The target is a bacterial protein annotated as a hypervirulence associated protein TUDOR domain-containing protein, and the stretch used here may be just one domain of it.

Target sequence: MNIGDIVKYKNEYGETVNGTITEISSDMDSYDKMKLANGVPHYYSKKLSNFVPVKKKNINSIFLTVENSVGKNEYIFMKNVF

The starting design is a helical minibinder of 79 residues: SNSDGDDEGTEIGRQARKLVMMLWMLDLEELSENKLRWFLRSAERIRRRVKNRDIKRFLARKIIELRRLIAEKKRRRRQ

Predicted structure:
Amino acid sequence: MNIGDIVKYKNEYGETVNGTITEISSDMDSYDKMKLANGVPHYYSKKLSNFVPVKKKNINSIFLTVENSVGKNEYIFMKNVF
Amino acid sequence: SNSDGDDEGTEIGRQARKLVMMLWMLDLEELSENKLRWFLRSAERIRRRVKNRDIKRFLARKIIELRRLIAEKKRRRRQ
């Protein structure tokens, strides 16, 4: 899934519509400080002053910014895209 | 990560770290064939460009897994 791809999703009215991906994001915006150790990604924890492993299969953490047909941006969880 | 073929501060490094996080955090078996193919294309493209060997290795393992999952989805669709 890339920026510019067209995806299907349900809008705020429950209608299935198409939109263009303009951004891919995570609520764990530690991508810039990610480190791999033994094949496991780690993010930097300020609380622990160290890198901590990212929990596998945290599917609620990825969402898309999608531009709808009228040019408005909507924020859709990736798990909810058809 | 470490400076073995350092990608820090580059756009390819940013894209690679984002892809690694997505592939780790998603349940790949639950993705549609179209989503799996998108991740496979992205992993192949980024693996060729990224210099960090840990990321290259991670993506290589994920490419194998993605290809297997796509093949499984194709078999089930033909039934």

Most of its grip comes from helix 2. There, the binder's Val20, Met21, Trp24 and Met25 lie across a largely hydrophobic patch that includes the target's Met28, Tyr31, Met34, Pro41 and Val54, while its Arg17 forms a salt bridge with the target's Asp32. Helix 3 reaches the target's N-terminus, and helix 4 leans on the target's Leu36.

Nothing here is measured: the structures are predictions, and each effect on binding is a computed judgment of the modelled interface. Every candidate is built from and compared with the reference, the highest-ranking design so far.

What does M21F, in helix 2, do to the starting design?

Result: It ranks higher and becomes the reference. Met21 lies against the target's Tyr31, Met34, Pro41 and Val54. Phenylalanine keeps those neighbors and adds Met28 and Tyr43, so the ring probably fills this hydrophobic patch more completely. Elsewhere, the binder's Arg14 gains a salt bridge to the target's Glu23, while the binder's Met25 loses a backbone hydrogen bond.

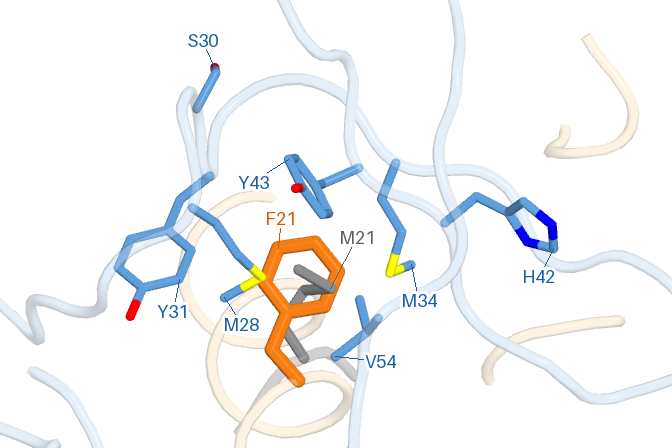
M21F near the target's Met28, Tyr31, Met34 and Tyr43, with the old side chain gray, the new one orange and target residues blue. Each close-up shows one of several predicted models, with close polar atoms joined by dashes; the discussion ignores those that don't recur across predictions.

How does V20K fare, one position earlier?

Result: This candidate ranks far lower, and no reliable binding pose emerges. Val20 normally nestles against the target's Met34 and Pro41. Lysine would bring a long, charged side chain into that nonpolar contact, likely giving up water without finding a partner for its charge.

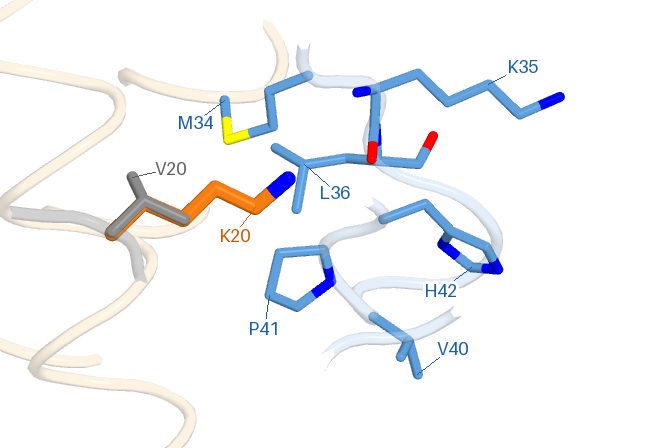
V20K laid onto the earlier pose, beside the target's Met34, Leu36 and Pro41.

What about L26Y, in the loop after helix 2?

Result: The tyrosine version ranks lower. Leu26 touches the target's Ile59 and Ile62, and tyrosine keeps both while also reaching Met78. However, the binder's Arg14, Gln15 and Lys18 lose contacts farther up the helix. The bulkier ring may nudge the binder out of place, though similar losses also occur in candidates that hold their rank.

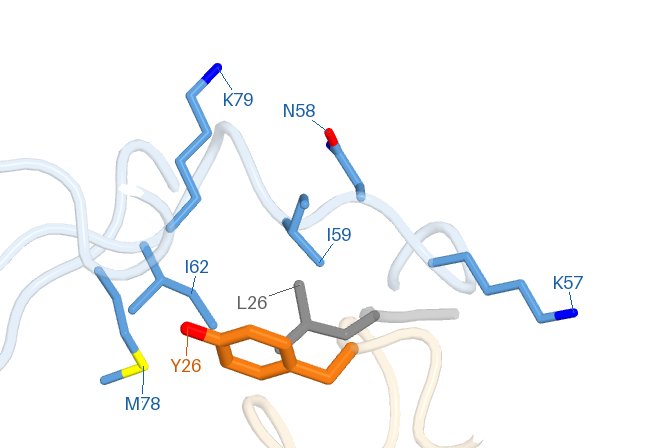
L26Y with the target's Ile59, Ile62 and Met78.

What happens with R17L, in helix 2?

Result: The design ranks lower, and its pose shifts. Arg17 hydrogen bonds to the backbone of the target's Tyr31 and Asp32 and rests against Asp32 and Met34. Leucine retains only Met34. Exposed backbone carbonyls need a hydrogen bond donor, so losing arginine's polar tip is a plausible cause.

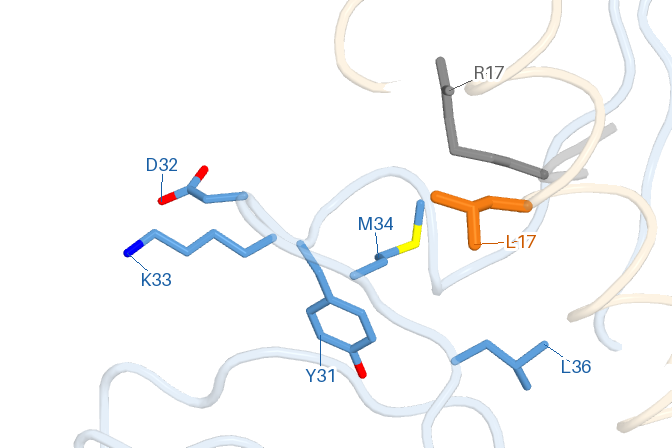
R17L by the target's Tyr31, Asp32 and Met34.

Where does F21M/F39R land, with one mutation in helix 2 and one in helix 3?

Result: It ranks lower than the reference, with a shifted pose. Returning to methionine at 21 gives up the target's Tyr31 and Tyr43. Phe39 sits against the target's Met1 and Met78, whereas arginine finds no lasting contact. The first candidate already showed methionine trailing phenylalanine, so any added cost from F39R is uncertain.

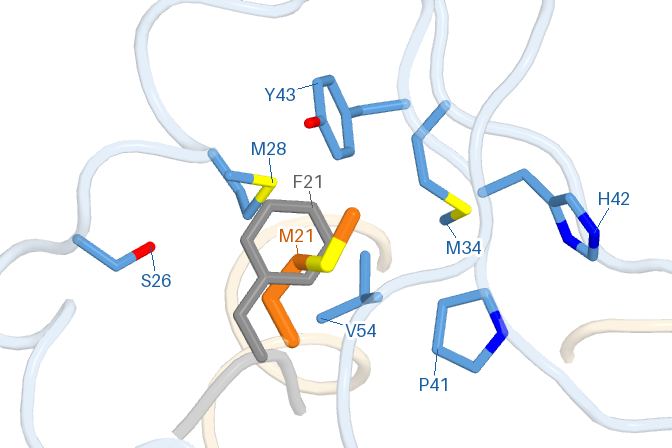
F21M among the target's Met28, Met34, Pro41, Tyr43 and Val54.

How does the design respond to M25E, at the end of helix 2?

Result: The ranking is about the same, and the reference stays. Glutamate loses methionine's contact with the target's Met28 but still lies along Val54 and Lys57, and the backbone hydrogen bond to Lys57 survives. This position seems to tolerate a charge, perhaps because a long side chain can pack with its stem while its tip stays in water.

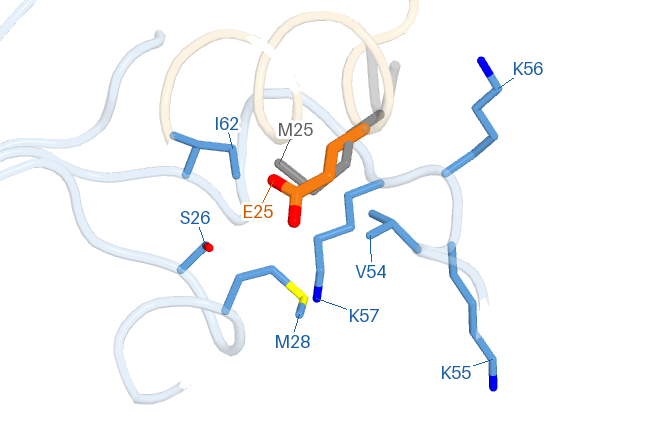
M25E alongside the target's Met28, Val54 and Lys57.

What comes of Q15M/L19F, both in helix 2?

Result: The pair ranks roughly level with the reference and is not kept. Gln15 makes hydrogen bonds with the target's Asn2 and Ile3, while methionine only grazes Asn2. At 19, leucine and phenylalanine alike just brush the target's Met1 and Asn2. Those hydrogen bonds appear dispensable, and the extra hydrophobic bulk finds little to cover.

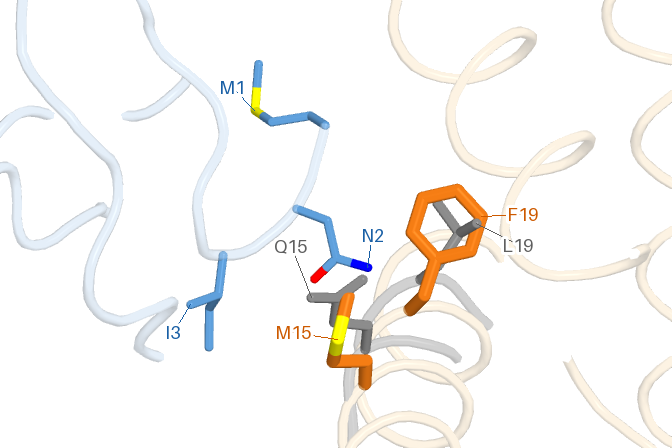
Q15M and L19F near the target's Met1, Asn2 and Ile3.

And F21D, back in the middle of helix 2?

Result: Aspartate ranks far lower, leaving the prediction without a dependable pose. Phe21 is surrounded by the target's Met28, Tyr31, Met34, Pro41, Tyr43 and Val54. A short carboxylate would cover little of that surface and be costly to bury, which likely explains the collapse.

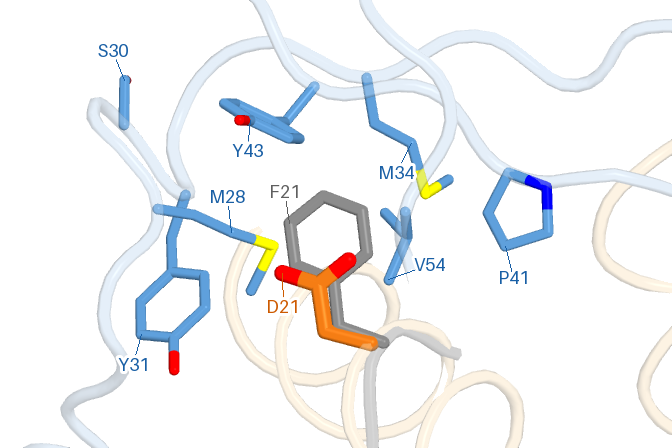
F21D laid onto the earlier pose, amid the target's Met28, Tyr31, Met34 and Tyr43.

What is the effect of W24I, a turn farther along?

Result: Here the design ranks far lower, with no convincing pose. Trp24 spreads over the target's Val40, Pro41, Val54 and Lys56 and hydrogen bonds to the Val54 backbone. Isoleucine is hydrophobic too, but it has neither the broad flat face nor the ring NH. Being nonpolar is apparently not enough at this position.

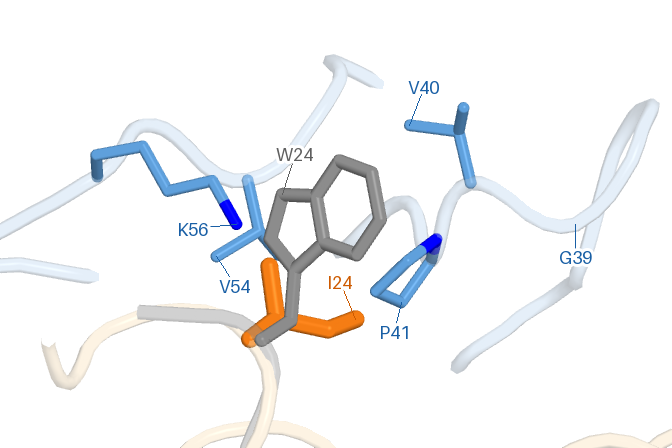
W24I laid onto the earlier pose, next to the target's Val40, Pro41, Val54 and Lys56.

How does E11D compare, early in helix 2?

Result: It ranks about even, so Glu11 remains. Glutamate only skims the target's Ile3, and the shorter aspartate has no consistent contact. The binder's Arg14 also loses its salt bridge to the target's Glu23, suggesting that this edge of the interface contributes little.

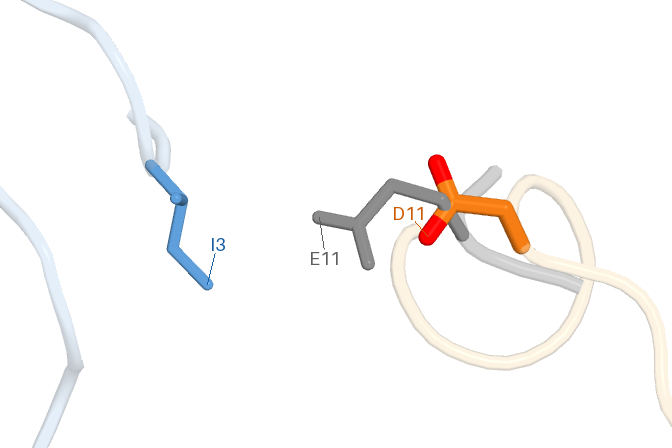
E11D and the target's Ile3.

What follows from Q15V/F21I, both in helix 2?

Result: There is no real change in rank, and the reference stands. Valine at 15 touches the target's Asn2 without glutamine's hydrogen bonds. Isoleucine at 21 holds the target's Tyr31, Met34 and Val54 but lets go of Met28, Pro41 and Tyr43. An aromatic ring therefore seems optional, at least in this pairing. The contacts do not explain why this candidate keeps pace when methionine at 21 does not.

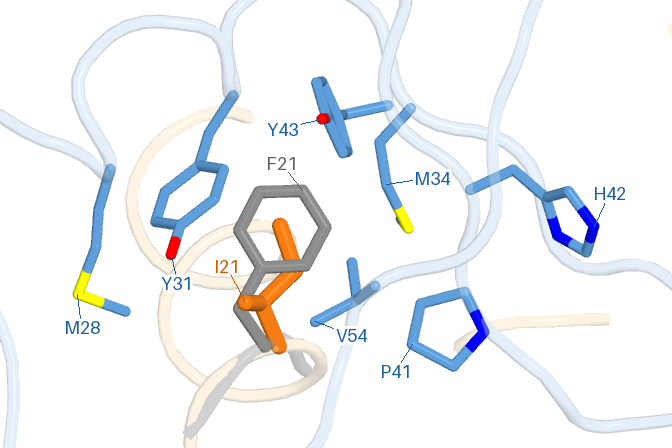
F21I with the target's Tyr31, Met34 and Val54.

How does Q15L/W24L, another helix 2 pair, turn out?

Result: The candidate ranks far lower and cannot be placed on the target with confidence. Leucine lacks both Gln15's polar tip and the ring that Trp24 lays over the target's Val40, Pro41 and Val54. The mutations are not separated here, but W24L is the likelier cause: other candidates replace Gln15 without dropping, while W24I alone loses the pose.

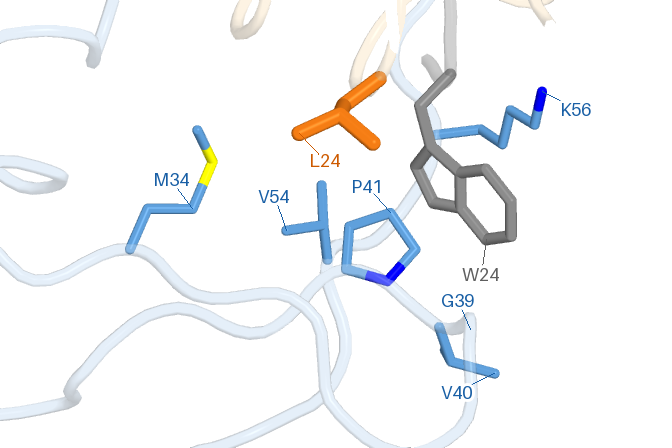
W24L by the target's Val40, Pro41, Val54 and Lys56.

What does K35L do in helix 3?

Result: It ranks far higher and takes over as the reference, carrying M21F with it. Lys35 lies against the target's Lys79 and hydrogen bonds to the Val81 backbone. The pose now shifts, and leucine settles against the target's Ile24, while the binder's Phe21 picks up the target's His42. Removing a positive charge from beside another lysine and offering a hydrophobic surface may let the binder sit better. With the pose moving, no single contact clearly accounts for the gain.

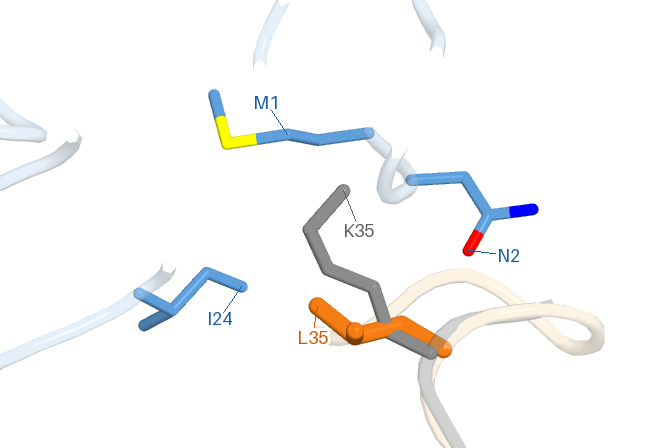
K35L near the target's Met1, Asn2 and Ile24, with the old binder laid onto the new pose.

Where does S3W/W24R, in helices 1 and 2, leave the design?

Result: The combination ranks far lower, and no trustworthy pose is found. Ser3 has no regular contact with the target, so suspicion falls on W24R, although it is not tested alone. Arginine can donate hydrogen bonds, but a flexible, charged chain is probably a poor stand-in for tryptophan over the target's Val40, Pro41 and Val54.

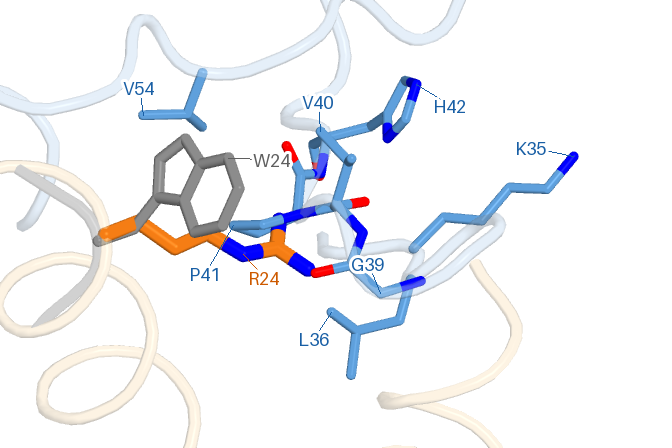
W24R laid onto the earlier pose, beside the target's Val40, Pro41 and Val54.

What about M25R, at the end of helix 2?

Result: Arginine ranks lower. It forms a salt bridge with the target's Asp27 and a hydrogen bond to the Lys55 backbone, and it keeps Val54. In exchange, it gives up methionine's contacts with the target's Met28 and Asn58, and the binder's own Asp27 loses a salt bridge to the target's Lys57. The new polar contacts apparently fail to repay those losses in this setting.

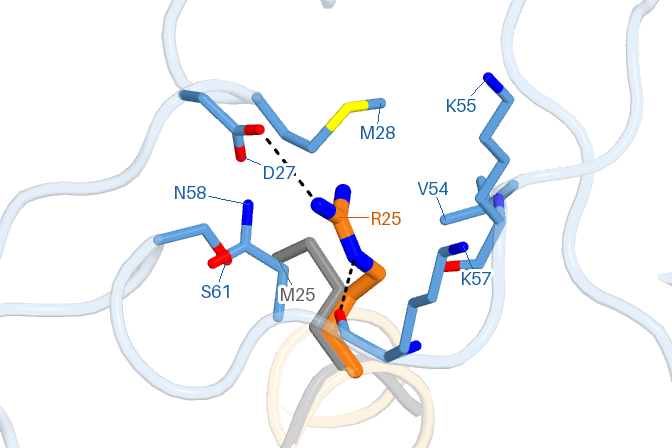
M25R near the target's Asp27, Met28, Lys55 and Asn58, with the old binder laid onto the new pose.

How do the neighboring mutations V20I/F21H fare?

Result: Together they rank far lower. Isoleucine keeps valine's contacts with the target's Met34 and Pro41 and adds Leu36. Histidine retains only the target's Met28 from phenylalanine's broad footprint, and the binder's Arg17 loses its hydrogen bonds to the target's backbone. A polar ring in the hydrophobic patch is the likelier problem, though V20I could share the blame.

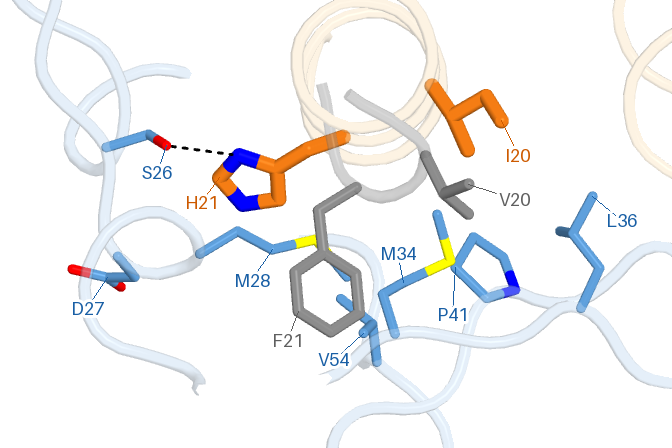
F21H and V20I among the target's Met28, Met34, Leu36 and Pro41.

What happens with K18A/M25R, both in helix 2?

Result: This pair ranks higher, and both mutations join the reference. Lys18 touches the target's Asp29; in the shifted pose, alanine sits against Ile3 and Tyr31. Arg25 again pairs with the target's Asp27 and bonds to the Lys55 backbone, but now it also keeps Met28 and makes a backbone hydrogen bond with Lys57.

Since M25R alone ranks lower, K18A makes the difference, perhaps by letting the helix settle closer. Alanine is not tested alone, so whether arginine helps or is merely tolerated remains open.

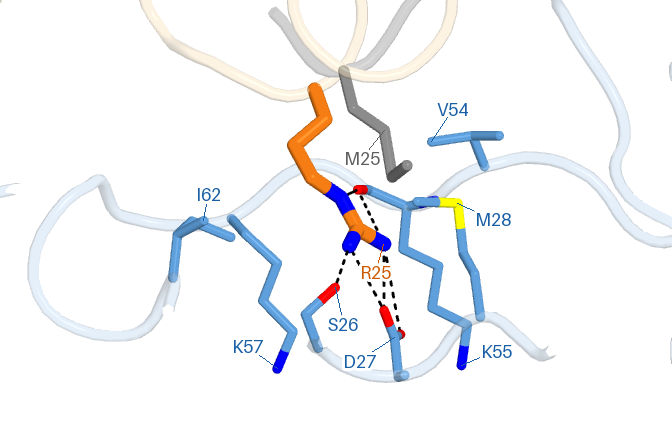
M25R with the target's Asp27, Met28, Val54, Lys55 and Lys57.

What does S42N bring to helix 3?

Result: The design ranks far lower, so Ser42 stays. Serine hydrogen bonds to the backbone of the target's Met1. Asparagine does too, and also presses against that residue. Over in helix 2, the binder's Arg14, Gln15 and Arg17 lose contacts with the target's Ile3, Asn2 and Tyr31, respectively. The larger side chain may disturb the fit, but the contacts do not fully explain so large a drop.

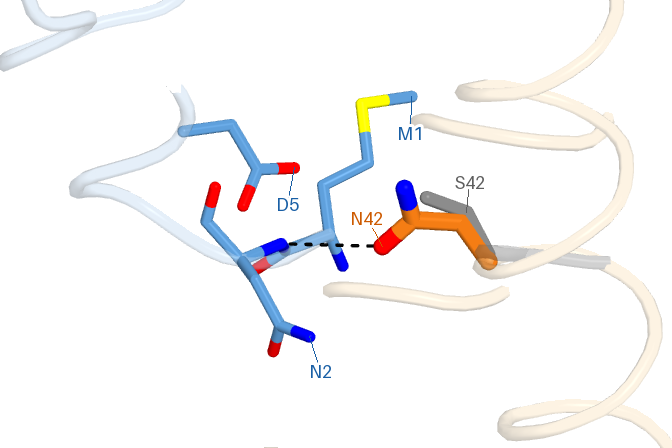
S42N by the target's Met1, Asn2 and Asp5, with the old binder laid onto the new pose.

The best design overall is K18A/M21F/M25R/K35L. It ranks far higher than the start, and its interface is predicted with confidence.

Final sequence: SNSDGDDEGTEIGRQARALVFMLWRLDLEELSENLLRWFLRSAERIRRRVKNRDIKRFLARKIIELRRLIAEKKRRRRQ

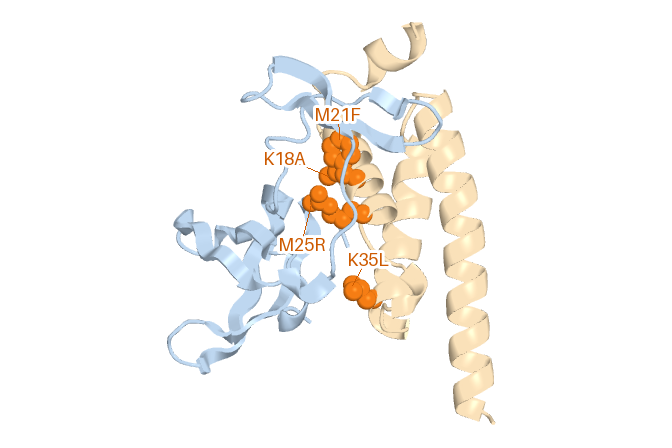
The final complex, with the target pale blue, the binder pale orange and the side chains that differ from the start as orange spheres.

For this target, the predictions favor a helix with a hydrophobic core at binder positions 20, 21 and 24. Valine at 20 fits against the target's Met34 and Pro41. Position 21 wants a sizable nonpolar side chain, with phenylalanine covering the patch from the target's Met28 to Val54 and isoleucine a possible alternative. Position 24 wants tryptophan, which supplies both a broad face and a hydrogen bond to the target's Val54 backbone.

Around that core, the predictions favor arginine at 17 for the target's Tyr31 backbone, and leucine at 26 and 35. Helix 3 meets the target's Met1 through Leu35, Trp38, Phe39 and a small serine at 42. Arginine at 25, paired with the target's Asp27, is favored only alongside alanine at 18. Positions 11, 15 and 19 appear forgiving.

The predictions argue against charged or polar side chains at 20 and 21, replacing Trp24, and adding bulk at 26 or 42. They also caution against judging a mutation by its new contacts alone, since an added salt bridge or hydrophobic contact can come with losses elsewhere on the binder.